Tuning a nanobody against a coral Roadblock/LAMTOR2 protein

The surface this nanobody covered was a patch of loops, short stretches of helix and exposed strand residues on a Roadblock/LAMTOR2 domain-containing protein from stony corals (Scleractinia). All structures, and all verdicts on whether binding rose, fell or held, were computed rather than measured.

Target sequence: MDDLDVQAFQASVSKTDVERVLRRIQSHQGVIALMVTNRDGLILRSNLDLNTTRLYAVQYQSLINMTRSAVRELDPQNELCFIRVRNKRHEIMVAPTEDLVLIVVQLIGNVTESVQEAVFE

Starting nanobody: EVQLQASGGGLVQAGGSLRLSCAASGRTSSIVRSAWFRQAPGKEREFVTAIWPSNDIASYTDSVKGRFTISRDNAKNTVYLEMNSLKPEDTAVYYCATVNVYYNSDSGRVKIEIYWGQGTQVTVSS

Predicted structure:
Amino acid sequence: MDDLDVQAFQASVSKTDVERVLRRIQSHQGVIALMVTNRDGLILRSNLDLNTTRLYAVQYQSLINMTRSAVRELDPQNELCFIRVRNKRHEIMVAPTEDLVLIVVQLIGNVTESVQEAVFE
Amino acid sequence: EVQLQASGGGLVQAGGSLRLSCAASGRTSSIVRSAWFRQAPGKEREFVTAIWPSNDIASYTDSVKGRFTISRDNAKNTVYLEMNSLKPEDTAVYYCATVNVYYNSDSGRVKIEIYWGQGTQVTVSS
């Protein structure tokens, strides 16, 4: 998933536009989760179970609020576009709009290179 | 824990058809994406197709578009690959895979796991 998908989601004005962008994001090989909430964290769309979705929604709502404040403190005329969080195994894109928050989880690297049974933690 | 069993491979002449199956057992409710990969002799394993169980949206690598169709039967926890107009270049071991995502309440952590089946051989003769 790339920045153009994020920009398209943020520019969406109708339900049909949103659905088209979400389908395009789901076509990416490495994307494994897609969630949409309102600005208060109410879950509107998710391919994950409810408990897992709630965890992502709560954690990233807090992150958005802190990151938006940091952006505005450095330049009051600027605005947060999106957040990309990269860890050892995956990347999470968080994109707020006026009304919605998009959260996308994707795997890092070539999935074929790490084709082994998953390790349980 | 998910166990995957791929089956349905075989020998077929060019232009022919095969249907592969990937049956999942174990913690199948946490499967968020299912996929088929293939590995030809002397080559790296490559992506073929994937499907989202939540809404059946599928994607395909360019070389198989229009010839291969991925589908699933939720009641049987089984994913299918319908292969038509087979070419010798499709000869490979085909592997199914799942991505599982779930919240483990005992650990308080979200788990992301990838499981692979044993492969099934597809051989396409001229």

Numbering is sequential along each chain, not an antibody scheme. Every substitution was in the nanobody, and each step was made on the incumbent, the best design so far.

The first step, Trp52Phe, replaced a CDR2 tryptophan that hydrogen-bonded to the backbone of target Gln26 and lay against Gln26, Val31, Ile32, Ala33 and Asn47. Predicted affinity rose as a result, making this the incumbent. Phenylalanine kept Gln26, Val31 and Ile32 but gave up the rest, and binder Arg109 lost its salt bridge to target Glu121. The smaller ring may have fitted more easily, though the contacts did not explain the gain.

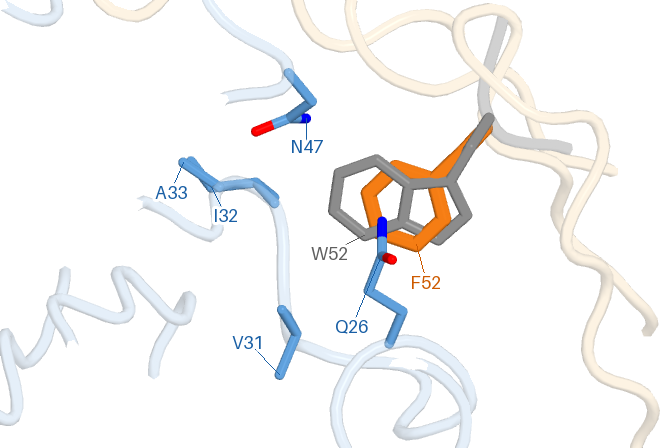
Trp52Phe beside target Gln26, Val31 and Ile32, with the old side chain gray, the new one orange and target residues blue. The close-ups each come from a single predicted structure, whose polar contacts are dashed; the discussion ignores those that don't recur across predictions.

Glu113Asp shortened a CDR3 residue with no lasting target contact. It was judged likely neutral for binding and was not kept. Aspartate found no partner either.

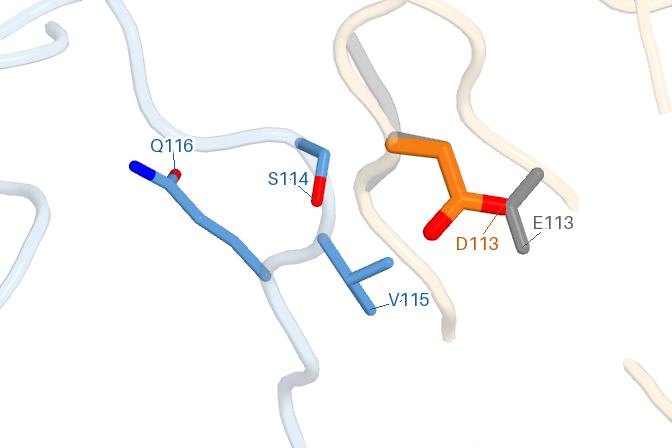
Glu113Asp with target Ser114, Val115 and Gln116.

Next came Ile57Val/Tyr102Lys/Val110Tyr. In CDR2, Ile57 rested on target Arg23 and Gln26; in CDR3, Tyr102 grazed Asp49 and Thr52, and Val110 met Thr52 and Tyr56. Modelled binding was greatly diminished. Val57 kept its partners, Lys102 had none, and Tyr110 added Leu55 and a hydrogen bond to Tyr56. However, binder Arg33 and Tyr103 lost backbone hydrogen bonds with target Gln26 and Thr52, so the bulky ring may have displaced its neighbors.

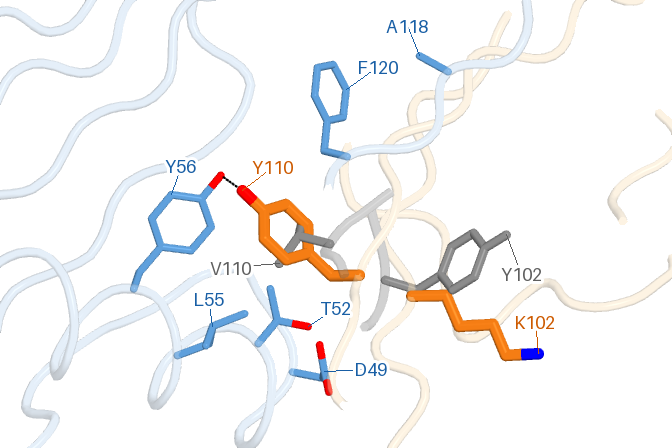
Val110Tyr and Tyr102Lys with target Asp49, Thr52, Leu55 and Tyr56.

Phe52Leu/Ile57Leu/Tyr103Gln changed the two CDR2 contacts just described and a CDR3 tyrosine that lay on target Asn51 and Leu55, its backbone bonded to Thr52. The model expected binding to fall sharply. No reliable bound arrangement emerged, perhaps because two aromatic rings went at once.

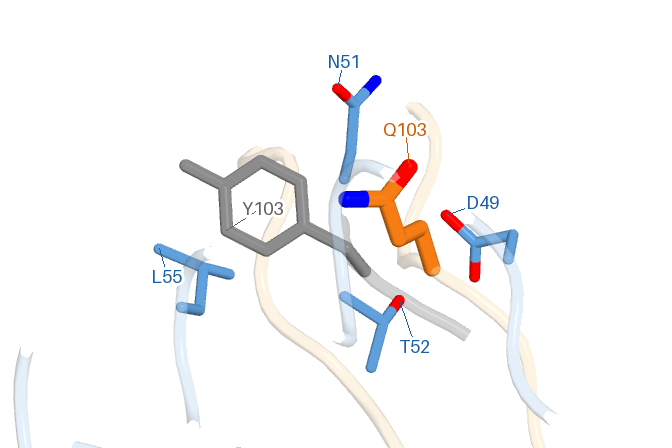
Tyr103Gln with target Asn51, Thr52 and Leu55.

Tyr102Thr/Val110Ile revisited the residues near target Asp49, Thr52 and Tyr56. Predicted affinity was neither gained nor lost, so the incumbent stayed. Thr102 made no stable contact, while Ile110 additionally reached Leu55, possibly offsetting the loss of binder Tyr103's backbone bond to Thr52.

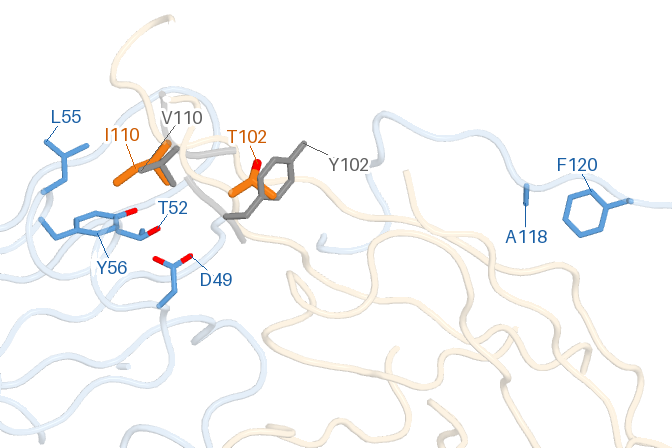
Val110Ile and Tyr102Thr with target Asp49, Thr52, Leu55 and Tyr56.

Arg33Glu/Phe52Tyr/Asn55Lys altered the CDR1 arginine that hydrogen-bonded to the backbone of target Gln26, His28, Gln29 and Val31, along with the ring beside Val31 and a CDR2 asparagine bonded to Gln26. The combination was likely very detrimental to binding. The model could not place the nanobody with confidence. Glutamate cannot donate hydrogen bonds to backbone carbonyls as arginine does, making it a plausible but unisolated cause.

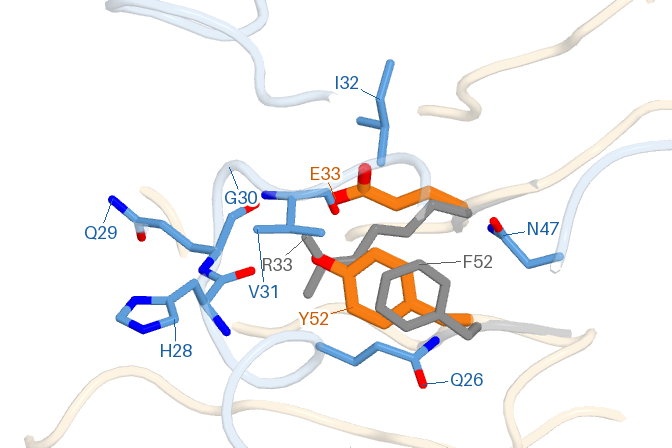
Arg33Glu and Phe52Tyr, laid onto the earlier pose, with target Gln26, His28, Gln29 and Val31.

Glu113Arg reversed the charge at the CDR3 position that lacked a steady partner. Computed binding was essentially unaffected, and glutamate stayed. Arginine also engaged nothing, suggesting that charge mattered little here.

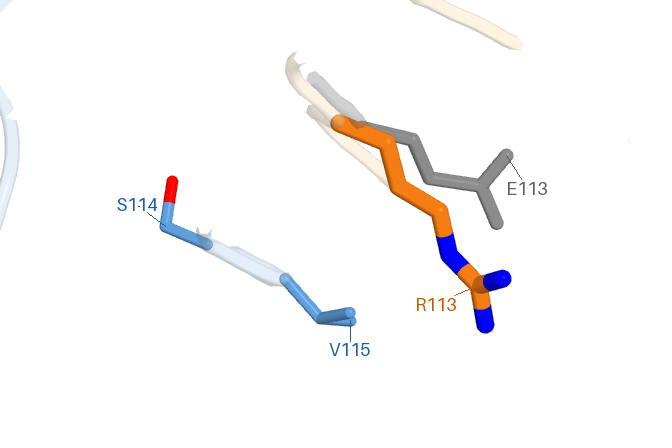
Glu113Arg with target Ser114 and Val115.

Arg33Lys/Ser59Val/Tyr103Phe changed the arginine bound to the target's Gln29 loop, a CDR2 serine bonded to the backbone of Ser27, and the tyrosine on Asn51 and Leu55. Binding was expected to fall steeply. The nanobody moved: Lys33 landed on target Phe9 and Ser12, Val59 lost contact, and Phe103 only brushed Ile25. Losing the serine and tyrosine hydroxyls may have mattered as much as the lysine.

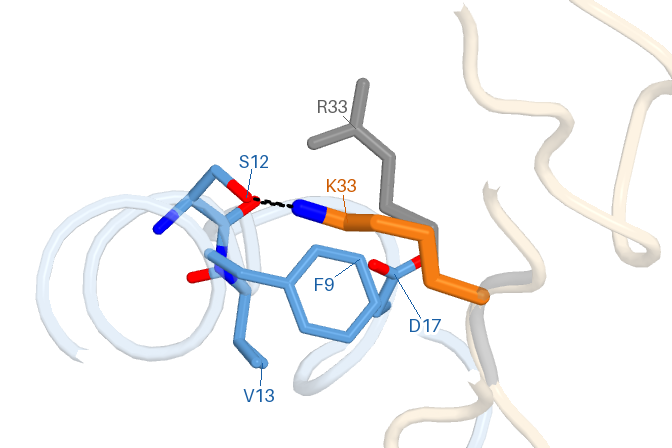
Arg33Lys, with the old binder laid onto the new pose, near target Phe9 and Ser12.

Phe52Met/Ser59Met replaced the ring on target Gln26, Val31 and Ile32 and the serine on Ser27. Much predicted affinity was lost, and no trustworthy complex formed. Flexible methionine probably stood in poorly for a flat ring, a small hydrogen-bond donor, or both.

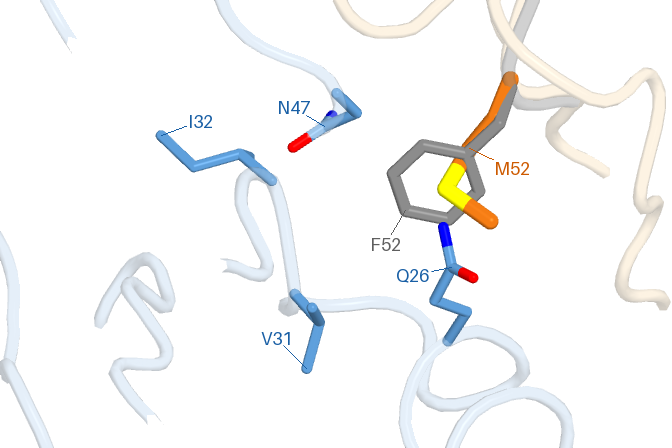
Phe52Met, laid onto the earlier pose, with target Gln26, Val31 and Ile32.

Arg33Met, alone, changed the residue bonded to the target backbone around Gln29. It was predicted to be strongly detrimental. The binder shifted, and methionine merely leaned on target Ile32. Being long but uncharged and unable to donate hydrogen bonds, it pointed to the polar tip as the important part.

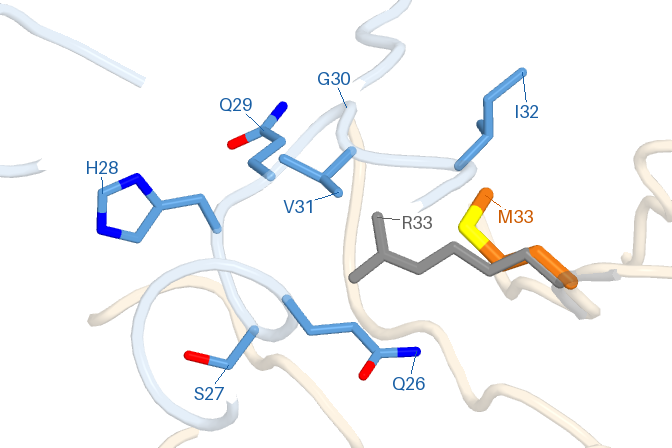
Arg33Met with target Gln26, His28, Gln29, Val31 and Ile32.

Val32Ile enlarged a CDR1 residue resting on target Leu48. Modelled binding was diminished. The isoleucine kept Leu48 and reached the target's own Ile32, but binder Val101 came off Leu48 and Tyr103 lost its bond to Thr52. The extra carbon may have crowded CDR3.

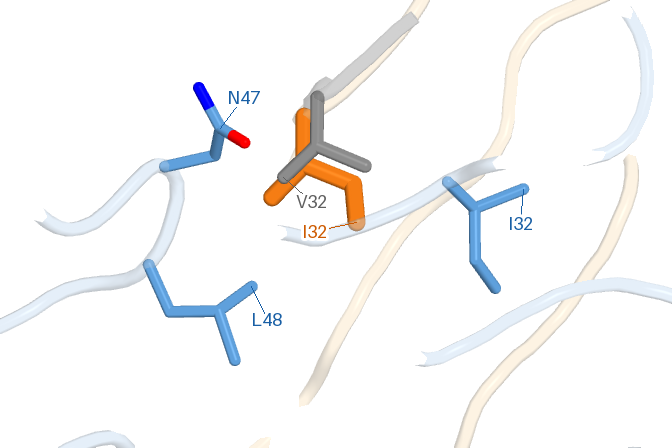
Val32Ile with target Ile32, Asn47 and Leu48.

Arg33Leu/Arg109Val replaced the arginine on the target's Gln29 loop and a CDR3 arginine that no longer had a steady partner. The model expected a large drop in binding. It found no convincing placement, consistent with position 33 needing a hydrogen-bond donor.

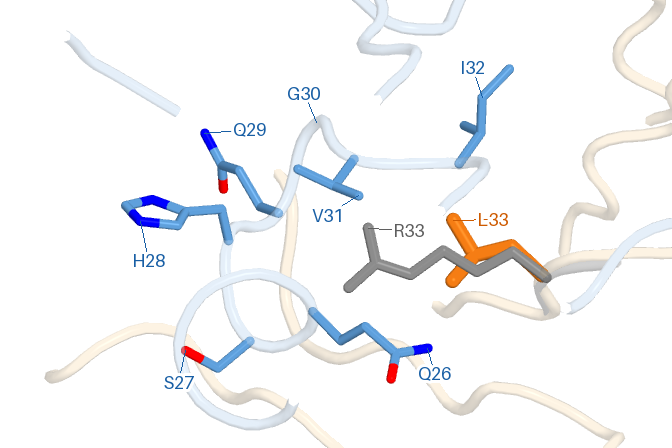
Arg33Leu, laid onto the earlier pose, with target Gln26, His28, Gln29 and Val31.

Val99Tyr/Arg109Gly changed a CDR3 valine on target Ile32 and the same unengaged arginine. Predicted affinity fell heavily as a result. Tyr99 hydrogen-bonded to Ile32's backbone and Gly109 skimmed target Tyr56 and Tyr60, but the nanobody shifted. Despite new contacts elsewhere, binder Val32 left Leu48 and Arg33 let go of Gln26 and His28. Tyrosine may have been too large, or glycine too flexible.

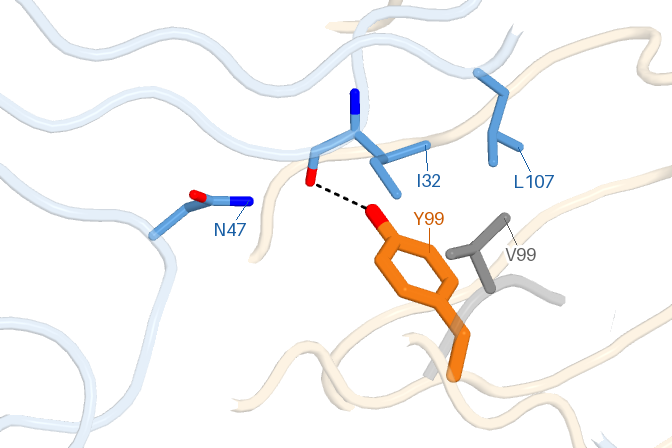
Val99Tyr with target Ile32, Asn47 and Leu107.

Ser54Asn/Ile57Tyr/Ile114Tyr altered a CDR2 serine on target Asn47, the isoleucine on Arg23 and Gln26, and a CDR3 isoleucine barely reaching Leu107 and Val115. The set was likely beneficial for binding and became the incumbent. Asn54 and Tyr57 kept the same partners, while Tyr114 settled against target His90 and Leu107 and hydrogen-bonded to His90. The pose shifted, and binder Arg33 released Gln26 and His28. A hydroxyl-bearing ring suits that partly polar strand surface, though its contribution was not isolated.

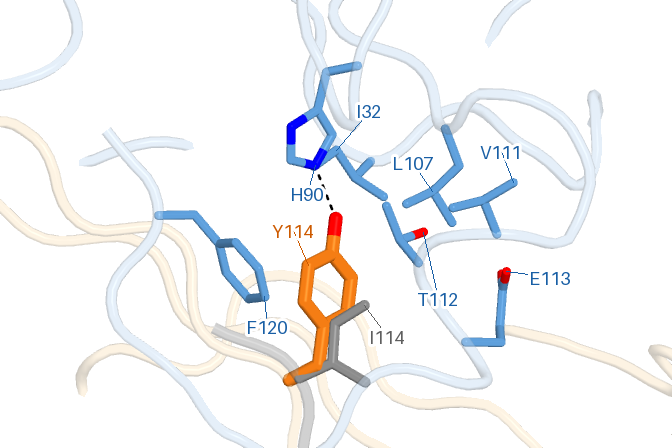
Ile114Tyr with target Ile32, His90, Leu107 and Val111.

Arg33Lys/Lys111Arg changed the CDR1 arginine, now bonded only to the backbone of target Gln29, and a CDR3 lysine without steady contacts. Computed binding was enhanced, and both were carried forward. Lys33 bonded to the backbone of Gln29 and Val31, and Arg111 grazed target Glu117 and Phe120. Binder Tyr57 gained a bond to Arg23's backbone and contact with Ser27. Lysine had fared badly earlier with different companions; its shorter reach may have suited the shifted pose.

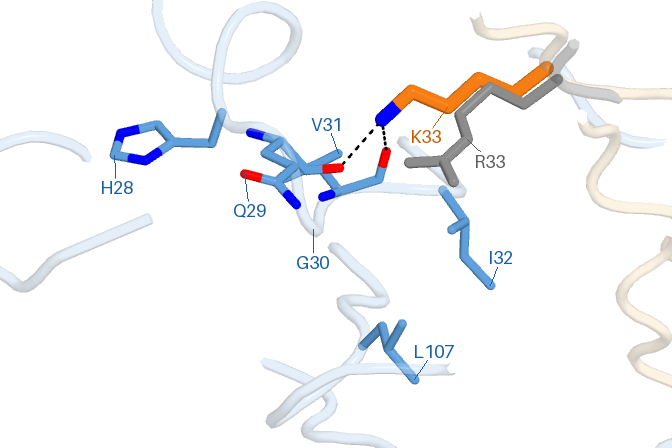
Arg33Lys with target His28, Gln29, Gly30 and Val31.

Asn55Thr/Tyr114Asp replaced an asparagine now just brushing target Gln26 and the tyrosine on His90, Leu107 and Val111. The model expected binding to fall substantially. Thr55 stayed marginal, and Asp114 only skimmed target Val111, Ser114 and Val115. Small gains by binder Phe52 and Asn54 did not compensate, so losing the ring and its bond to His90 was the likelier cause.

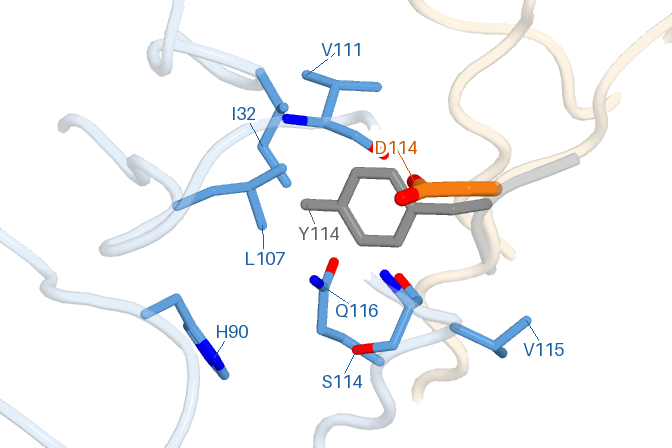
Tyr114Asp with target His90, Leu107, Val111 and Val115.

The best design carried Arg33Lys/Trp52Phe/Ser54Asn/Ile57Tyr/Lys111Arg/Ile114Tyr. It was predicted to bind far better than the start, with a confidently modelled interface.

Final nanobody: EVQLQASGGGLVQAGGSLRLSCAASGRTSSIVKSAWFRQAPGKEREFVTAIFPNNDYASYTDSVKGRFTISRDNAKNTVYLEMNSLKPEDTAVYYCATVNVYYNSDSGRVRIEYYWGQGTQVTVSS

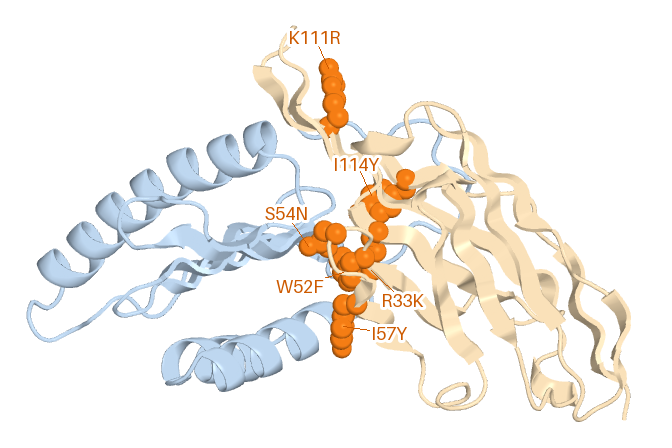
The final complex, with the target pale blue, the binder pale orange and side chains that differ from the start as orange spheres.

For this target, the predictions favored a positive hydrogen-bond donor at binder position 33, facing the backbone of target Gln29 and Val31, with lysine serving in the final pose. They favored aromatic rings around it: Phe52 on target Gln26, Tyr57 along Arg23 to Ser27, Tyr103 on Asn51 and Leu55, and Tyr114 on His90 and Leu107. Support for the tyrosines came only from combined substitutions. Small residues suited the spaces between: binder Ser59 on Ser27, Val32 and Val99 on Leu48 and Ile32, and valine or isoleucine at 110 on Thr52 and Tyr56. Position 113 tolerated either charge.

The predictions disfavored nonpolar or acidic residues at 33 and extra bulk at 32, and, less certainly, large rings at 99 or 110 and removal of the rings at 52, 103 or 114. A new contact was no guarantee of better predicted binding when it came at the expense of existing ones.